User: My minibinder covers a target surface made of exposed strands, a neighbouring helix and loops near both ends of the chain. The target is a DUF4375 domain-containing protein from Ancylobacter.

Target sequence: MREDGRDVHLRDILHLLQPRGDLAAWELDHGEEGEFWATAIRGHDIDWAQAIAGTGQRLSGAALRARADTLLQVITGEFRAFEGAAAAPWLSVIAFDSSFYAIETEDEAVLALARQHFIW

Starting binder: RKREFELPFREPFEEDFEEGKISLKKEDGYYVLRAEEGVTLRDVKDFLEKLVAKSGKYSSVKDFARDHGGIILISN

What holds them together?

Advisor: The structures and binding effects here are computed, so experiments might show something different. The binder's last strand pairs with the target's backbone at Y101, I103 and T105, while its first helix covers target I94, F96 and F100 and forms salt bridges with target D97.

User: How would the binder swaps R66E+I74E change engagement?

Advisor: They weaken predicted engagement. The second helix loses R66's contacts and brings a glutamate near target D7. E74 keeps the strand pairing but sits beside target E104. Repulsion at either site could be responsible.

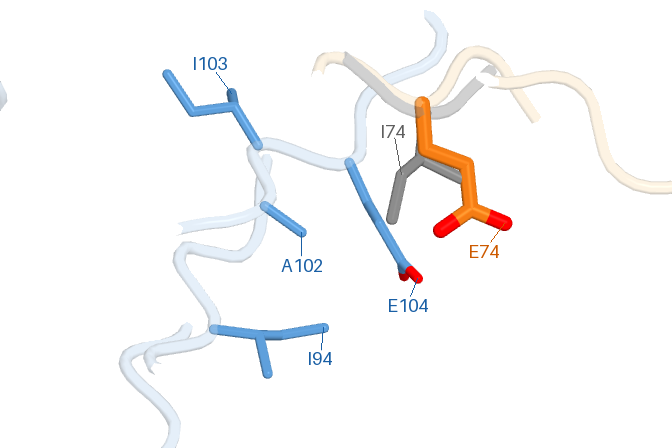
I74E near target A102, I103 and E104, with the old side chain gray, the new one orange and target residues blue. Dashes in these pictures mark polar contacts in a single prediction; the discussion ignores those that don't recur across predictions.

User: How would binding shift with E6I+L73R?

Advisor: It would likely weaken sharply, and no reliable pose emerges. In the running best, first-strand E6 forms a salt bridge with target R115, and last-strand L73 rests against target L111, A114 and R115. Losing the bridge or charging that largely nonpolar contact may be to blame.

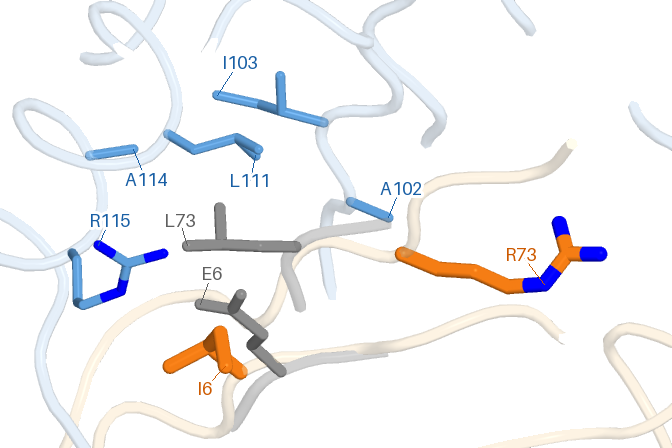
E6I+L73R laid onto the earlier pose, near target L111, A114 and R115.

User: Report the expected outcome of R3V relative to the running best.

Advisor: Likely comparable, so it is not kept. The first strand loses its salt bridge with target E104 and the pose shifts, suggesting that this bridge is dispensable.

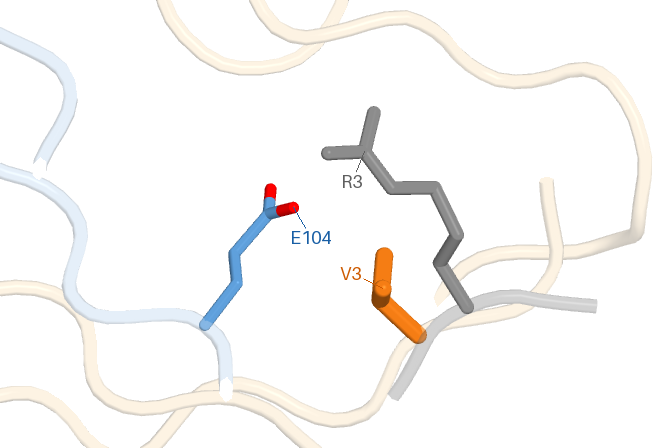
R3V with target E104.

User: Should I prioritize L41E?

Advisor: No, predicted binding falls steeply. L41, in the first helix, nestles against target I94, F96 and F100. Glutamate leaves no dependable pose, probably because burying a charge there is costly.

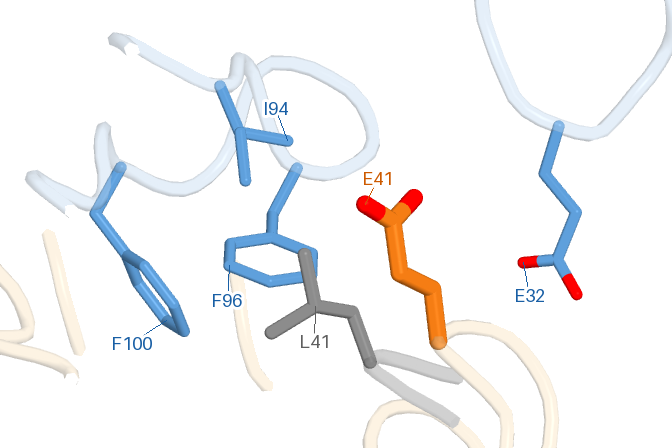
L41E with target E32, I94, F96 and F100.

User: True or false: the Y30F candidate binds less tightly than the running best.

Advisor: False; modelled binding is roughly equal. This loop position gains a contact with target R115 where tyrosine has no steady partner, but the starting design remains the running best.

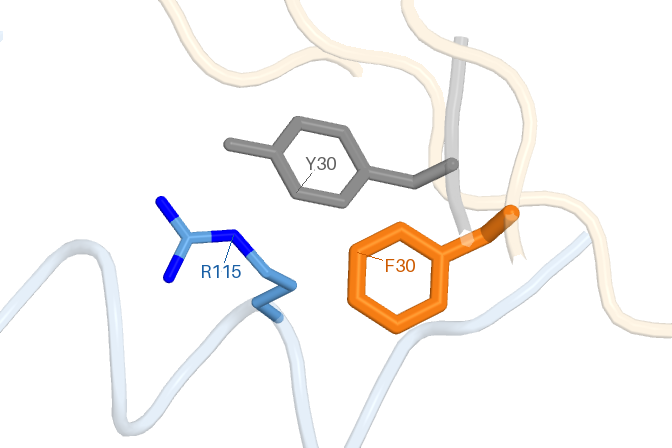
Y30F with target R115.

User: How would F9S+R34E change engagement?

Advisor: It strengthens predicted engagement and becomes the running best. Loop position 9 gives up its contact with target W120, and position 34, in the fourth strand, has no steady target contact either way. The pose shifts: binder P8 reaches target F118, and the last strand slides by one residue, so S75 pairs with target I103 and T105. The contacts do not reveal which swap helps, or why.

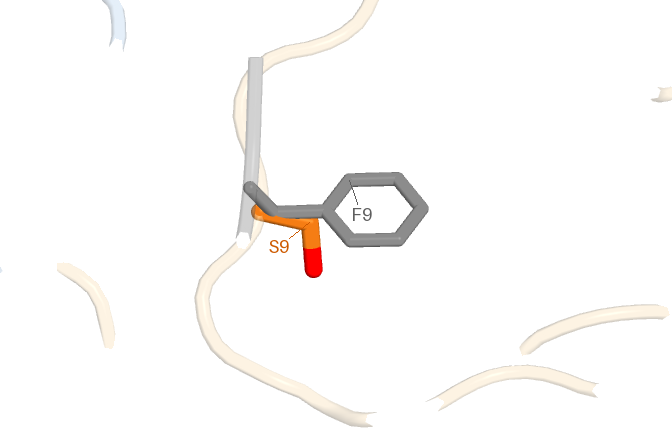
F9S with the old binder laid onto the new pose and no target residue close enough to draw.

User: How would binding shift with L41Q?

Advisor: It is expected to weaken greatly, with no trustworthy pose. Glutamine is neutral, yet it fares like glutamate, which suggests that target I94, F96 and F100 need a hydrophobic partner here.

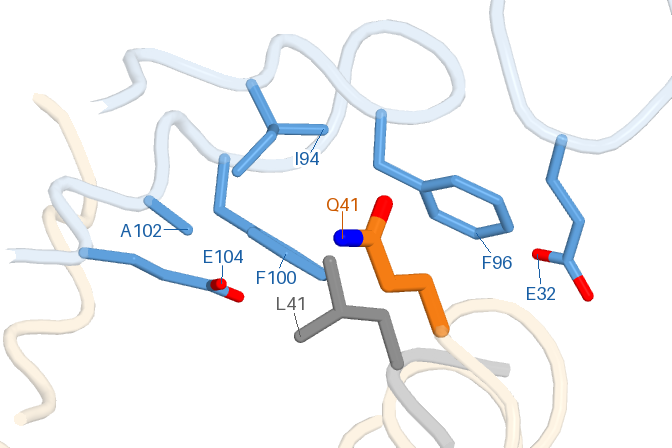
L41Q with target I94, F96, F100 and A102.

User: Report the expected outcome of K62L+S75D.

Advisor: Likely impaired relative to the running best. Position 62, in the second helix, moves its contact from target S98 to S99. D75 touches target L111 but loses serine's backbone hydrogen bonds and approaches target E108, which plausibly repels it.

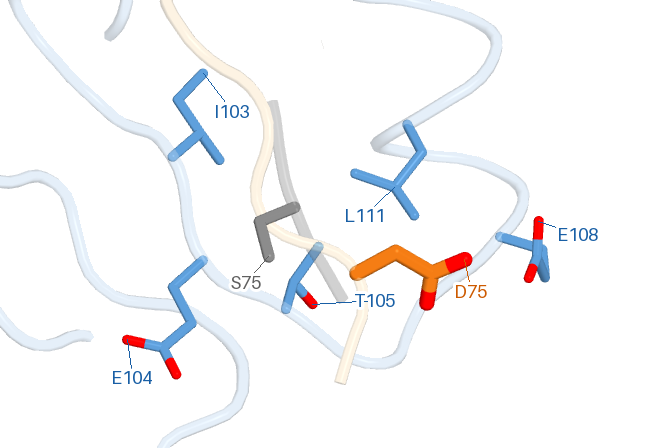
S75D with target I103, T105, E108 and L111.

User: Should I prioritize R42H+I71K?

Advisor: No, computed binding drops sharply and the pose becomes uncertain. In the running best, first-helix R42 forms salt bridges with target E32 and D97, while loop residue I71 lies against target F100 and pairs with target Y101. Mostly neutral histidine may forfeit the bridges, and lysine may suit the aromatic surface poorly.

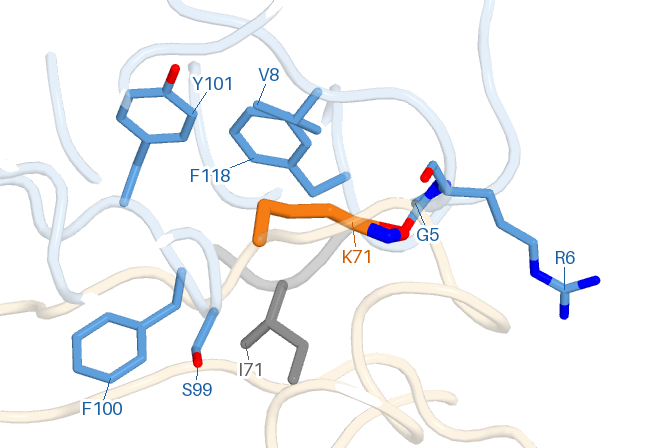
I71K with target V8, F100, Y101 and F118.

User: True or false: K45H+L48Q binds less tightly than the running best.

Advisor: True, it is predicted to bind less tightly. Both swaps are in the first helix. H45 still touches target F96 but lacks lysine's salt bridge with target D97, and Q48 only grazes target F100, which leucine covers. The pose shifts, and either loss could matter.

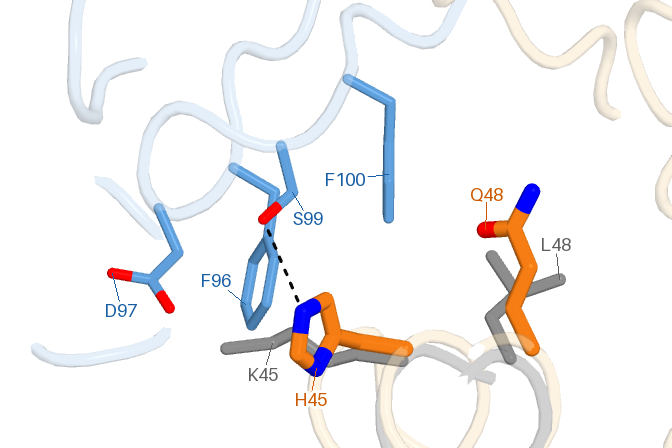
K45H+L48Q with target F96, D97, S99 and F100.

User: How would I74H change engagement?

Advisor: It greatly weakens modelled engagement. In the current strand alignment, I74 sits against L111, A114 and R115 on the target's helix. Histidine merely brushes target T105 and L111 in a shifted pose, so its polar ring seems a poor fit.

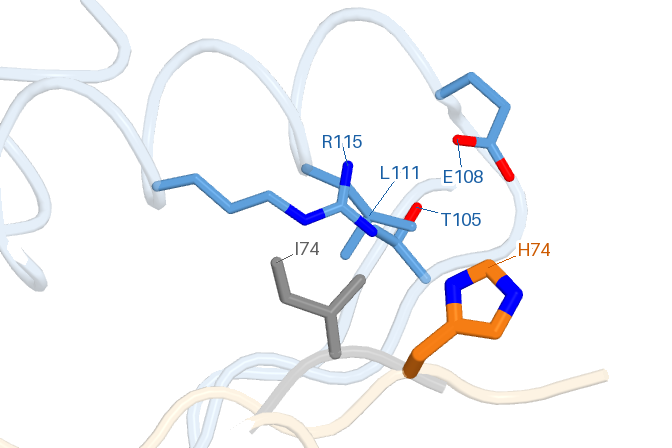
I74H with the old binder laid onto the new pose, near target T105, E108, L111 and R115.

User: How would binding shift with P8Y+R10W?

Advisor: Predicted binding hardly shifts, so neither loop swap is kept. Y8 retains target F118 and trades target I119 for R115. W10 only skims target W120, which arginine lies against, but binder P12 picks up that contact, perhaps compensating.

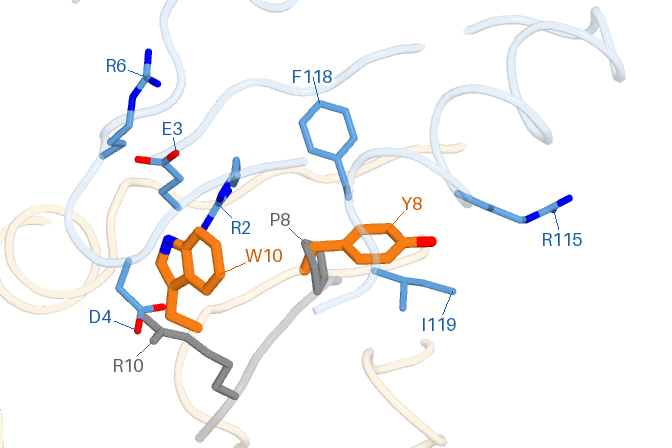
P8Y+R10W with target R6, R115, F118 and I119.

User: Report the expected outcome of G69Y+I72Y.

Advisor: Likely severely impaired, with no reliable placement. Loop residue G69 makes a backbone hydrogen bond with target V8, and last-strand I72 fits among target V8, Y101, I103 and F118. Tyrosine may be too bulky at either site.

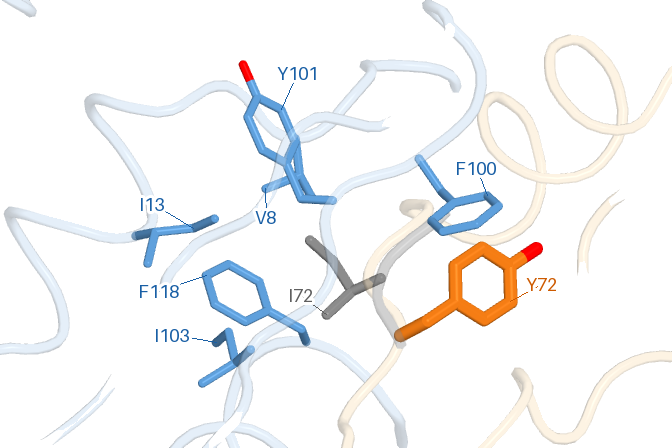
I72Y with target V8, Y101, I103 and F118.

User: Should I prioritize G29D+S75K?

Advisor: Yes, predicted binding rises, and this candidate becomes the running best. Loop position 29 loses a faint contact with target I119. As the pose shifts, K75 exchanges serine's backbone pairing for a salt bridge with target E108 and contact with target L111. Charge complementarity would fit both this result and the one with aspartate, though neither swap at 75 is tested alone.

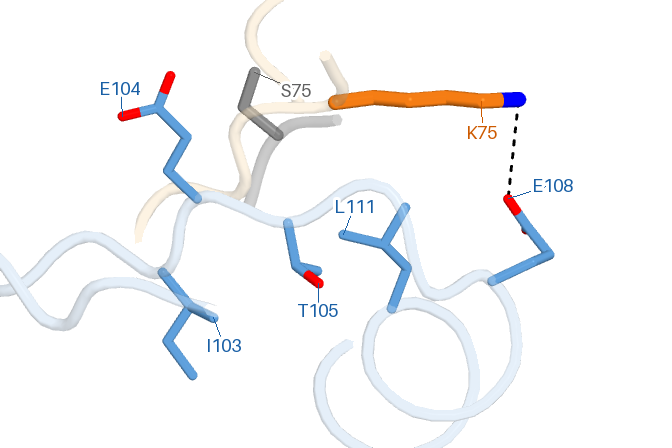
S75K with target I103, T105, E108 and L111.

User: True or false: L7T binds less tightly than the running best.

Advisor: True, it is computed to bind far less tightly. Both residues touch target W120 from the first strand, so that contact does not explain the drop. Elsewhere, binder Y30 loses target R115 and binder V61 loses target W120.

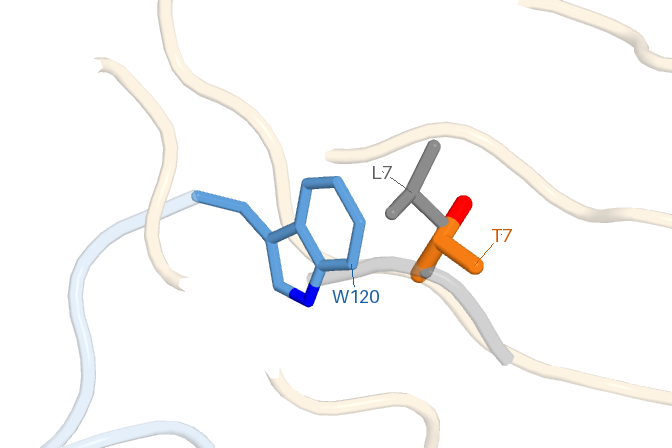
L7T with target W120.

User: How would G70V change engagement?

Advisor: It strengthens predicted engagement and is carried forward. This loop glycine only grazes target V8, F118, I119 and W120, whereas valine settles against target F100. Binder L48 also regains target F100, so better burial of that ring is a plausible cause.

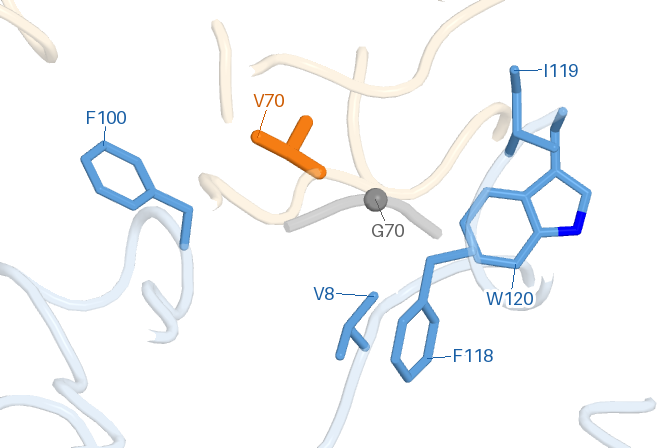
G70V with target V8, F100, F118, I119 and W120.

User: How would binding shift with E11F+R42S?

Advisor: It is expected to weaken. Loop position 11 loses a faint contact with target W120. S42 gains a backbone hydrogen bond to target E32 but gives up arginine's contact with target F96 and salt bridge with target D97, probably the greater loss.

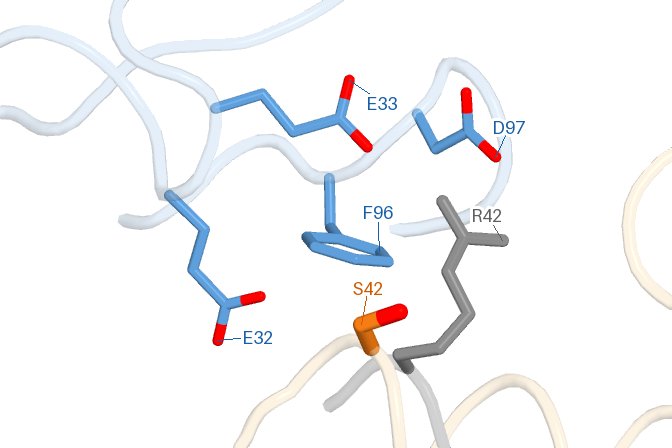
R42S with target E32, E33, F96 and D97.

User: Report the expected outcome of V44R+L48F.

Advisor: Likely much impaired, with no dependable pose. From the first helix, V44 brushes target F100 and L48 rests on it. A long charged side chain or a larger ring may crowd this patch.

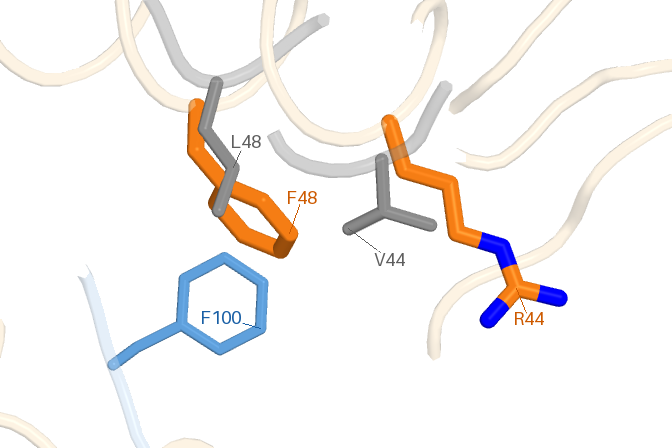
V44R+L48F laid onto the earlier pose, near target F100.

User: Which design comes out best, and what does this target want?

Advisor: The best carries F9S+G29D+R34E+G70V+S75K. It is predicted to bind far better than the start, with a confidently modelled interface.

Final binder: RKREFELPSREPFEEDFEEGKISLKKEDDYYVLEAEEGVTLRDVKDFLEKLVAKSGKYSSVKDFARDHGVIILIKN

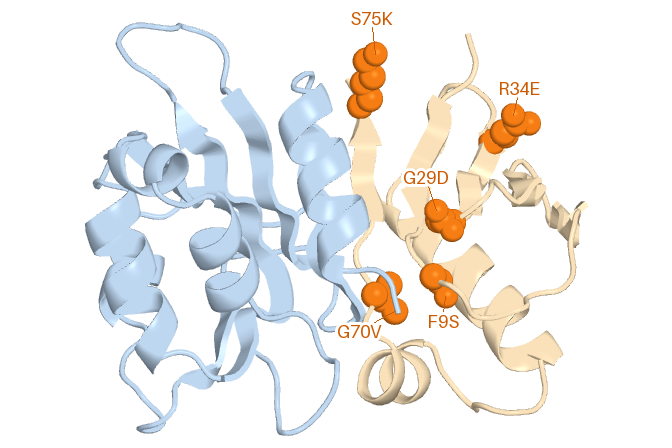
The final complex, with the target pale blue, the binder pale orange and side chains that differ from the start as orange spheres.

The predictions favor a binder strand that pairs with target Y101, I103 and T105, here through I72, I74 and N76. Aliphatic side chains anchor it: binder I71 sits among target I13, Y101, I103 and F118, and binder L73 meets target A114 and R115. Because the strand can slide, a position's role depends on the pose.

They also favor leucines at binder positions 41 and 48 and valine at 70, covering the hydrophobic patch around target F100. Complementary charges border these contacts: binder R42 and K45 meet target D97, binder K75 meets target E108, and binder E6 meets target R115.

They disfavor polar replacements for binder L41, histidine at 74 and threonine at 7. With less certainty, since those swaps come in pairs, they also disfavor acidic residues near target D7, E104 or E108, losing the bridges to target D97, and bulky aromatics at binder positions 48, 69 or 72.